The target is a phage protein.

Target sequence: MKKDKIVLFIDGKEETFERDLAKNPLNLTDYTNAGYLTYASANFNKKEEIKPKDVDNIMEANIKFIVAYFQNQFTYDQCKNGLNPAFMNVLLPKLLEKAQGVVGGEEFPKK

Starting nanobody, numbered sequentially along its chain: QVQLQESGGGLVQAGGSLRLSCAASGSISNRIAEGWYRQAPGKQRELLASILSSGVISYADSVKDRFTISRDNAKNTVYLQINSLKPEDTAVYYCNSIRWANPDTIKRYWGQGTQVTVSS

Co-folded model of the target and the binder:
Amino acid sequence: MKKDKIVLFIDGKEETFERDLAKNPLNLTDYTNAGYLTYASANFNKKEEIKPKDVDNIMEANIKFIVAYFQNQFTYDQCKNGLNPAFMNVLLPKLLEKAQGVVGGEEFPKK
Amino acid sequence: QVQLQESGGGLVQAGGSLRLSCAASGSISNRIAEGWYRQAPGKQRELLASILSSGVISYADSVKDRFTISRDNAKNTVYLQINSLKPEDTAVYYCNSIRWANPDTIKRYWGQGTQVTVSS
């Protein structure tokens, strides 16, 4: 389906946000943002010594990608404080795969 | 304290495939990132693939079309599927886990490695 969804816990209740890909198709900004996060993640693992600030920086990058992917419908702090960590492990990889696979994944027609 | 044990290496013909496994001891709650490296004789250790606790995956350009990292949190295990193997992929493959040792200390843990040998 062409809708991506995220659930955030905000002010004591669950709120659902969507990106309707039919109305807001994936674009080169999404591709670039996904590429940056993938690059930053690879560089993180290459560091000889990893400090707590490095962990903070990569978490910040994760959250910024999600907020941008959902087109600023919620703030950084709402995402950070409202996203279930278990869902981040499932959600973020799927969104990155879509953003990086635009040429190969959802091209229409198949050829 | 975390111990990593690689398995799944061996001798394989060019064009073949192997699935490497890295079983970890201990809890996954302090996990930051895991990855696969390789080192051929006389060469520097090379990062091939990584997966963050967030699930974000990255690959080295040299392997991105042939290698796939995955994990099974229930088994505390990380996998590397290595396809379309070439003689130049011959190396010792290491898994690596980055974890909080305590609230202000991060440690990198290495497995002992598993040999992959690709014959032409």

All structures and outcomes here come from computational prediction, and no binding has been measured.

## Candidate 1

S50H+S53T+R108Q is predicted to bind much more weakly than the starting binder, which remains the parent sequence. The parent's Ser50 rests against target Asn45, Ser53 grazes target Asn89, and Arg108 hydrogen-bonds to target Asn45 and the Lys47 backbone. Shorter, uncharged glutamine may not preserve those bonds, but the variant has no reliable pose and the mutations cannot be separated.

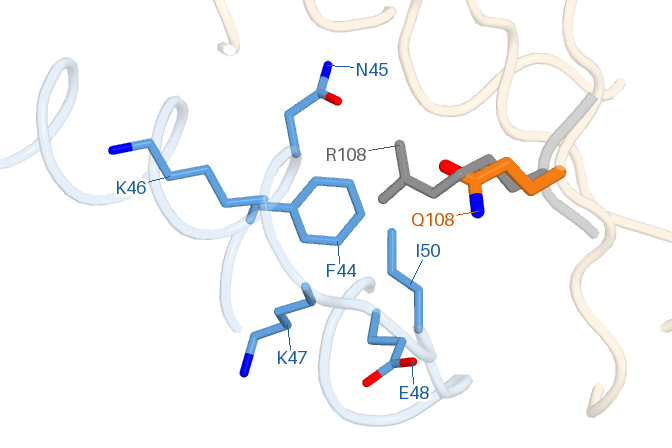
R108Q overlaid on the parent's pose near target Asn45 and Lys47, with the old side chain gray, the new one orange and target residues blue. Here and below, any dashes link polar atoms that lie close in one sampled model; the text follows the consensus of the predictions, so the two can differ.

## Candidate 2

With L52G, predicted binding is weaker. The binder's Leu52, in CDR2, lies against Ser41, Phe44 and Ile58 on the target's helices. Glycine has no side chain and probably leaves that surface uncovered, although the model cannot place this variant with confidence.

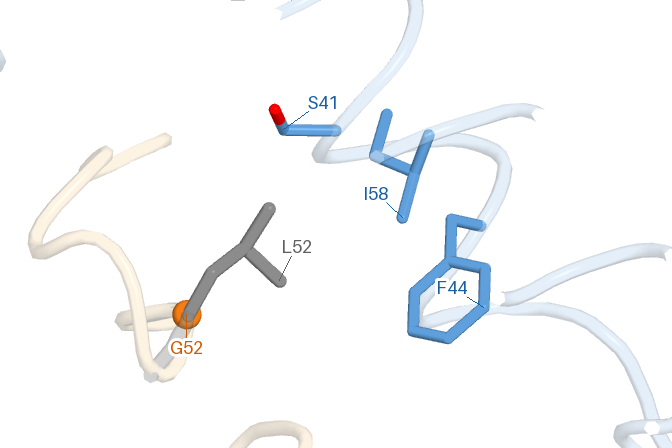
L52G beside target Ser41, Phe44 and Ile58.

## Candidate 3

A33L+L52K+S54E is predicted to bind far more weakly. In the parent, Ala33 and Leu52 contact target Phe44, and Ser54 contacts target Met88. Burying charged side chains against such nonpolar residues is usually costly, which is a possible explanation, though no trustworthy pose emerges.

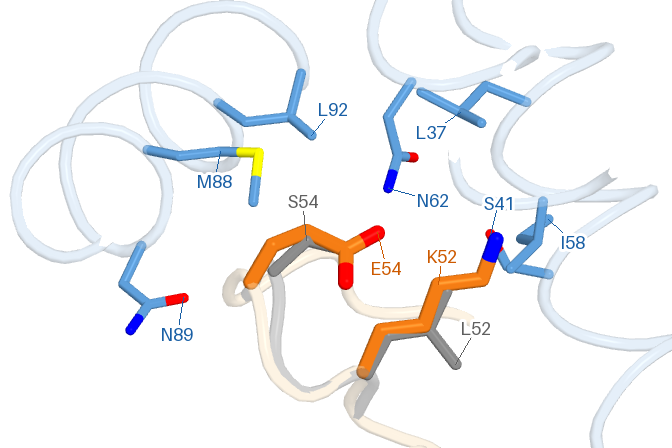
L52K and S54E overlaid on the parent's pose near target Ser41, Ile58 and Met88.

## Candidate 4

L52Y gives much weaker predicted binding, again with an uncertain pose. Tyrosine may be too bulky for the space that leucine fills beside target Ser41, Phe44 and Ile58. Together with candidate 2, this suggests that the site needs a side chain of moderate size.

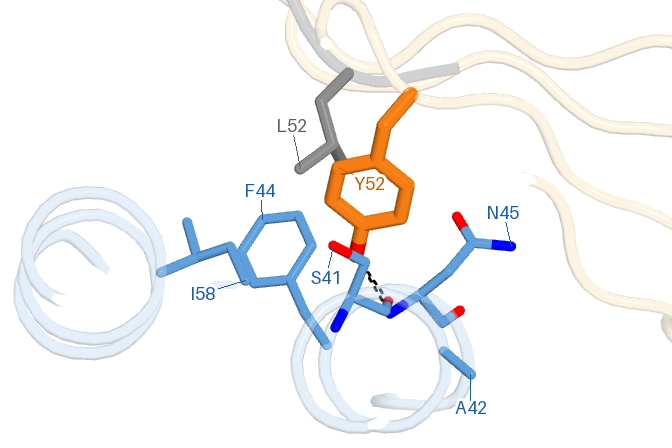
L52Y beside target Ser41, Phe44 and Ile58.

## Candidate 5

S53N+S54V+S58Y is predicted to bind about as tightly as the parent and is not kept. The binder's Asn53 and Gly55 gain backbone hydrogen bonds with target Asn89. Val54 reaches target Met59 as well as Met88, while Tyr58 covers target Thr38 and Ala42 as serine did. Losses elsewhere, including binder Ala33's contact with target Phe44, may offset the gains.

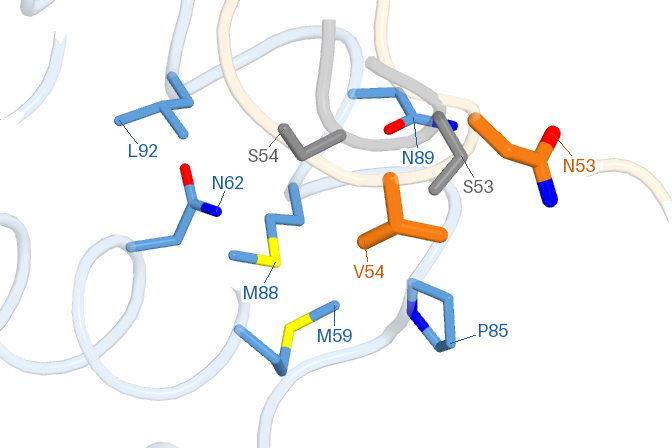
S54V and S53N near target Met59, Met88 and Asn89.

## Candidate 6

I106V is predicted to bind more tightly and becomes the parent sequence. In CDR3, the binder's Ile106 lies against a target loop and the start of a helix, at Ile50, Lys51 and Pro52. Valine, one carbon smaller, keeps the hydrophobic contact with Ile50. The reduced contact does not explain the improvement.

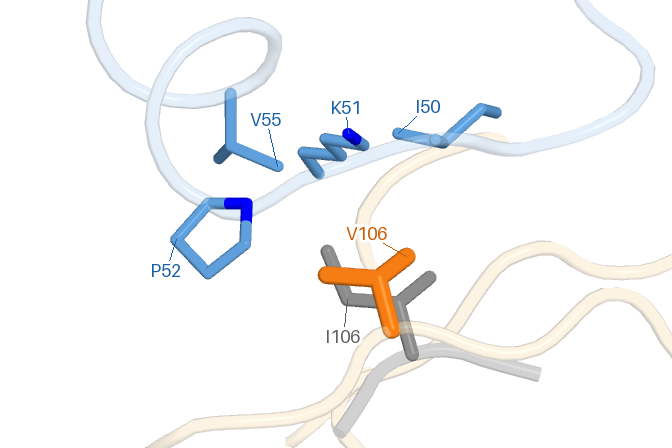
I106V beside target Ile50, Lys51 and Pro52.

## Candidate 7

For L52T+S54G+D104E, the model predicts much weaker binding. The binder's Thr52 only brushes target Ser41, and Gly54 gives up the hydrogen bond to target Asn62 and the packing against Met88 that serine has in this parent. Glu104, like aspartate, hardly reaches target Pro52. Binder Leu47 and Arg108 also lose interactions with target Asn45, so the interface seems to loosen broadly.

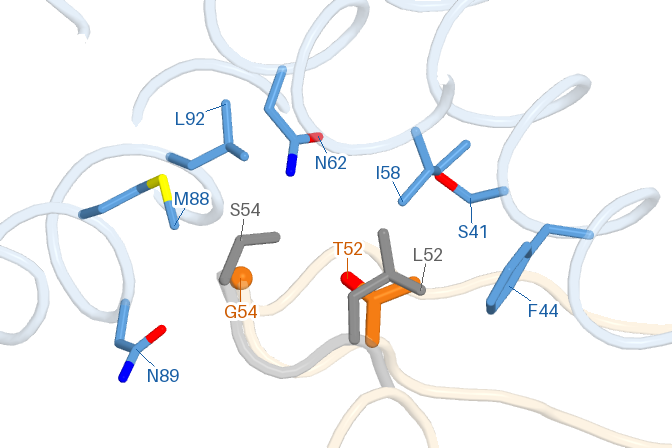
S54G and L52T near target Ser41, Phe44, Asn62 and Met88.

## Candidate 8

S54G alone is predicted to bind more weakly. The binder trades serine's contacts with target Asn62 and Met88 for a backbone hydrogen bond with Asn89. Around target Asn45, binder Ser50 gains a hydrogen bond while Tyr37 and Arg108 lose their bonds to its side chain. In this parent, the exchange apparently does not pay.

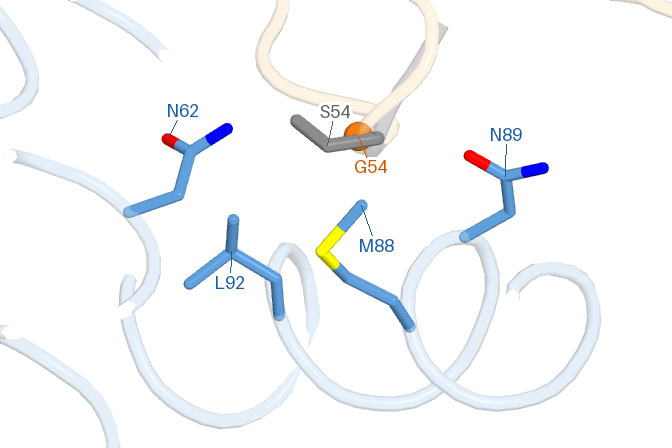
S54G near target Asn62, Met88 and Asn89.

## Candidate 9

Predicted binding is far weaker with S54Q+S58Y+R108Q, and no dependable pose is found. The mutations replace binder residues that contact target Asn62 and Met88 (Ser54), Ala42 (Ser58), and Asn45 and Lys47 (Arg108). R108Q is shared with candidate 1, which makes it a suspect, but it is never tested alone.

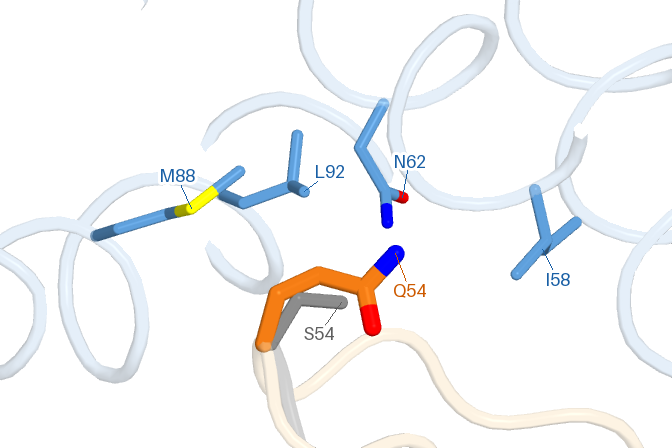
S54Q overlaid on the parent's pose near target Asn62 and Met88.

## Candidate 10

G35A+S50G+S53G leaves predicted binding essentially unchanged, so the parent stays. The binder's Ala35 makes no consistent contact, and Gly50 only skims target Asn45, whose side chain loses its bonds to binder Tyr37 and Arg108. New hydrogen bonds to target Asn89, from binder Arg71 and through the backbone at Gly53, may compensate.

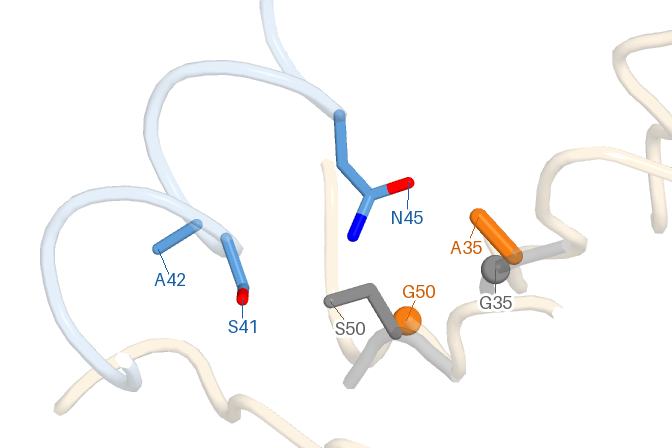
S50G and G35A near target Ser41, Ala42 and Asn45.

## Candidate 11

L52T+S53I+S54G is predicted to bind much more tightly and becomes the parent sequence. The binder's Thr52 keeps leucine's contacts with target Ser41 and Phe44, gives up Ile58, and adds a hydrogen bond to Asn45. Ile53, where serine only grazed target Asn89, lies against Met59 and forms a backbone hydrogen bond with Asn62. Gly54 bonds through the backbone with target Asn89, and the partners of Asn45 change as in candidate 8.

Candidate 7 also contains L52T+S54G, but with D104E in place of S53I, and fares far worse. The mutations therefore seem to depend on one another: perhaps isoleucine supplies a hydrophobic anchor while glycine lets the loop settle around it.

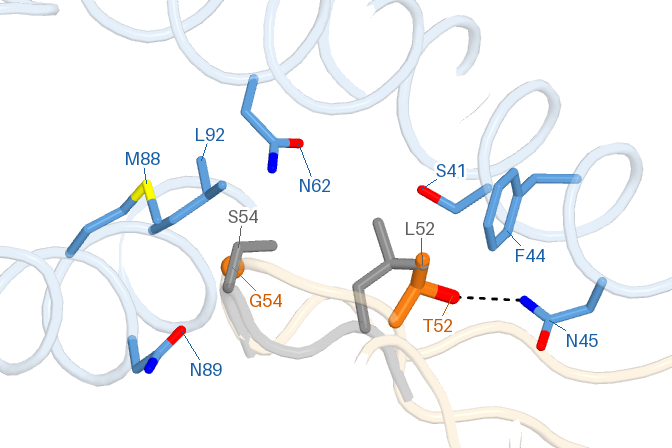
L52T and S54G near target Ser41, Phe44, Asn45 and Asn89.

## Candidate 12

G54F+V56L+S58M is expected to bind much more weakly. The binder's Phe54 contacts target Met59, Asn62 and Met88 but loses the bond with Asn89. Leu56 loses valine's contact with target Leu92, and Met58 remains marginal. Binder Thr52 also leaves target Ser41 and Phe44, suggesting that the added bulk displaces CDR2.

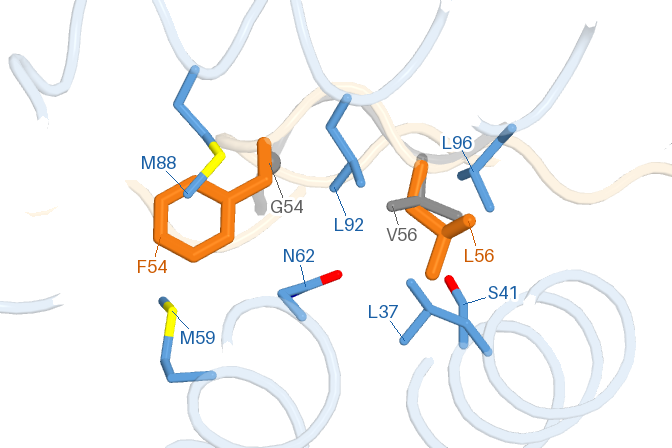
V56L and G54F near target Leu37, Met59, Met88, Leu92 and Leu96.

## Candidate 13

V56H weakens predicted binding greatly. The binder's Val56 sits in a largely hydrophobic patch formed by target Leu37, Ser41, Leu92 and Leu96. Histidine keeps only Ser41 and Leu96, probably because its larger, polar ring fits poorly among the leucines.

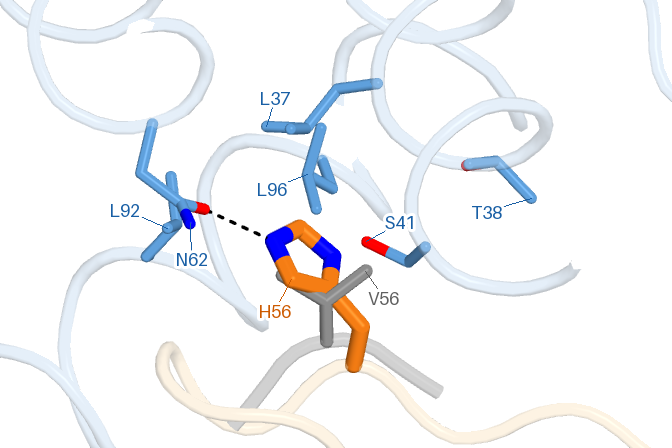
V56H beside target Leu37, Ser41, Leu92 and Leu96.

## Candidate 14

I53V+G54S+I57T is predicted to bind far more weakly, in a shifted pose. The binder's Val53 contacts target Asn89 instead of Met59 and Asn62, Ser54 moves to target Leu37, Ser41 and Leu92, and position 57 stays peripheral. CDR1 gains contacts, but binder Tyr37, Leu47 and Thr52 lose theirs with target Asn45, Lys46 and Phe44, respectively. Even conservative mutations can together move a binder.

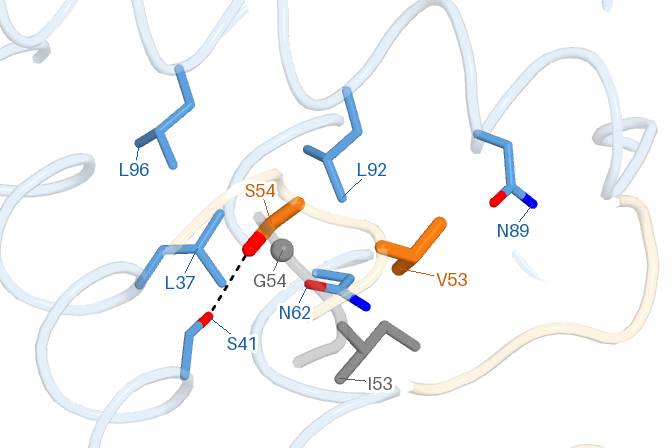
G54S and I53V near target Leu37, Ser41, Asn89 and Leu92, with the parent overlaid on the new pose.

## Candidate 15

With G54T, the binder is predicted to bind much more weakly. Threonine contacts target Met59 and Met88 and hydrogen-bonds to Asn62, but the bond with Asn89 disappears, and binder Thr52 loses target Ser41, Phe44 and Asn45. Valine is tolerated here in candidate 5, so the need for glycine seems specific to the loop carrying Thr52 and Ile53.

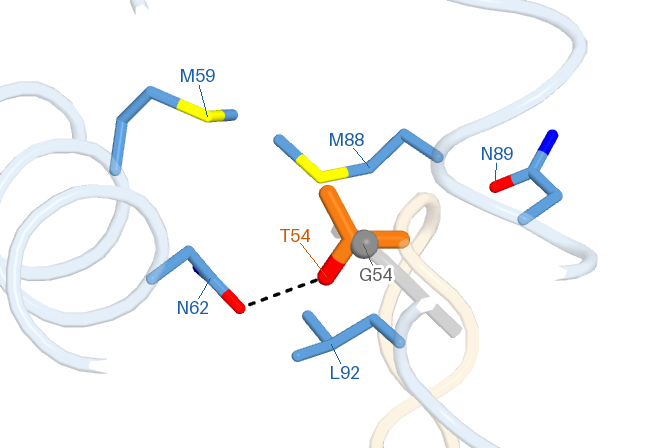
G54T near target Met59, Asn62, Met88 and Asn89.

## Candidate 16

A33V+T52K+V106W gives far weaker predicted binding and no credible pose. All the new side chains are larger: at binder position 33, near target Phe44; at 52, against target Ser41, Phe44 and Asn45; and at 106, against target Ile50 and Pro52. Crowding or a buried lysine charge could be responsible.

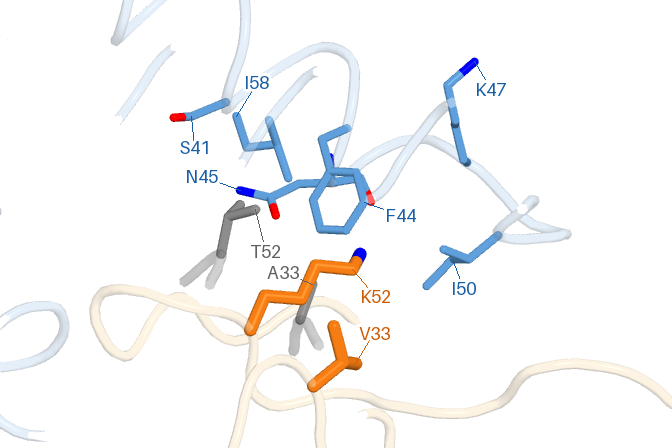
T52K and A33V near target Ser41, Phe44 and Asn45.

## What the target wants from a binder

The best design is candidate 11, which carries L52T+S53I+S54G+I106V. It is predicted to bind much more tightly than the starting binder, with a confidently modelled interface.

Final sequence: QVQLQESGGGLVQAGGSLRLSCAASGSISNRIAEGWYRQAPGKQRELLASITIGGVISYADSVKDRFTISRDNAKNTVYLQINSLKPEDTAVYYCNSIRWANPDTVKRYWGQGTQVTVSS

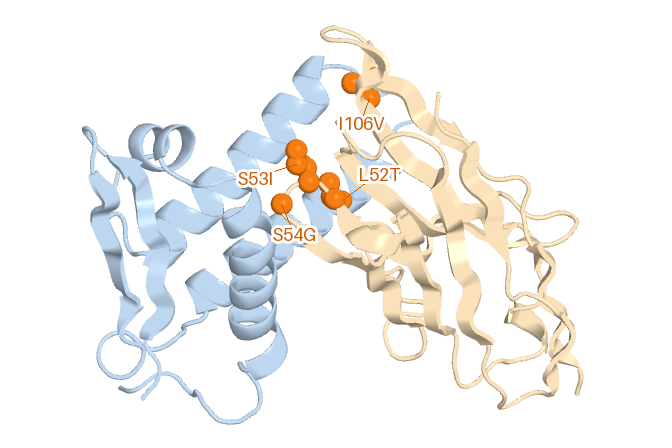
The final complex, with the target pale blue, the binder pale orange and side chains that differ from the start as orange spheres.

The predictions favor a compact CDR2 against the target's helices. Binder position 52 suits a moderately sized side chain beside target Ser41 and Phe44. Threonine, which also bonds to Asn45, does best when accompanied by hydrophobic Ile53 against target Met59 and Gly54 beside target Asn89. Position 56 favors small, nonpolar valine among target Leu37, Leu92 and Leu96.

Valine is also preferred to isoleucine at binder position 106, where it joins Ile32, Ile98 and Trp100 in covering target Phe44, Ile50, Pro52 and Val55. Binder Tyr37, Ser50 and Arg108 supply hydrogen bonds around target Asn45, and Leu47 packs alongside. Of these supporting residues, none is mutated alone, so their importance is inferred mainly from contacts.

The predictions argue against glycine or tyrosine at binder position 52, histidine at 56, and a side chain at 54 once Thr52 and Ile53 are present. Lysine at 52 and glutamine at 108 also look unfavorable, though only in combinations. New contacts at one position can cost more at its neighbors, so the model favors mutations that suit the whole loop.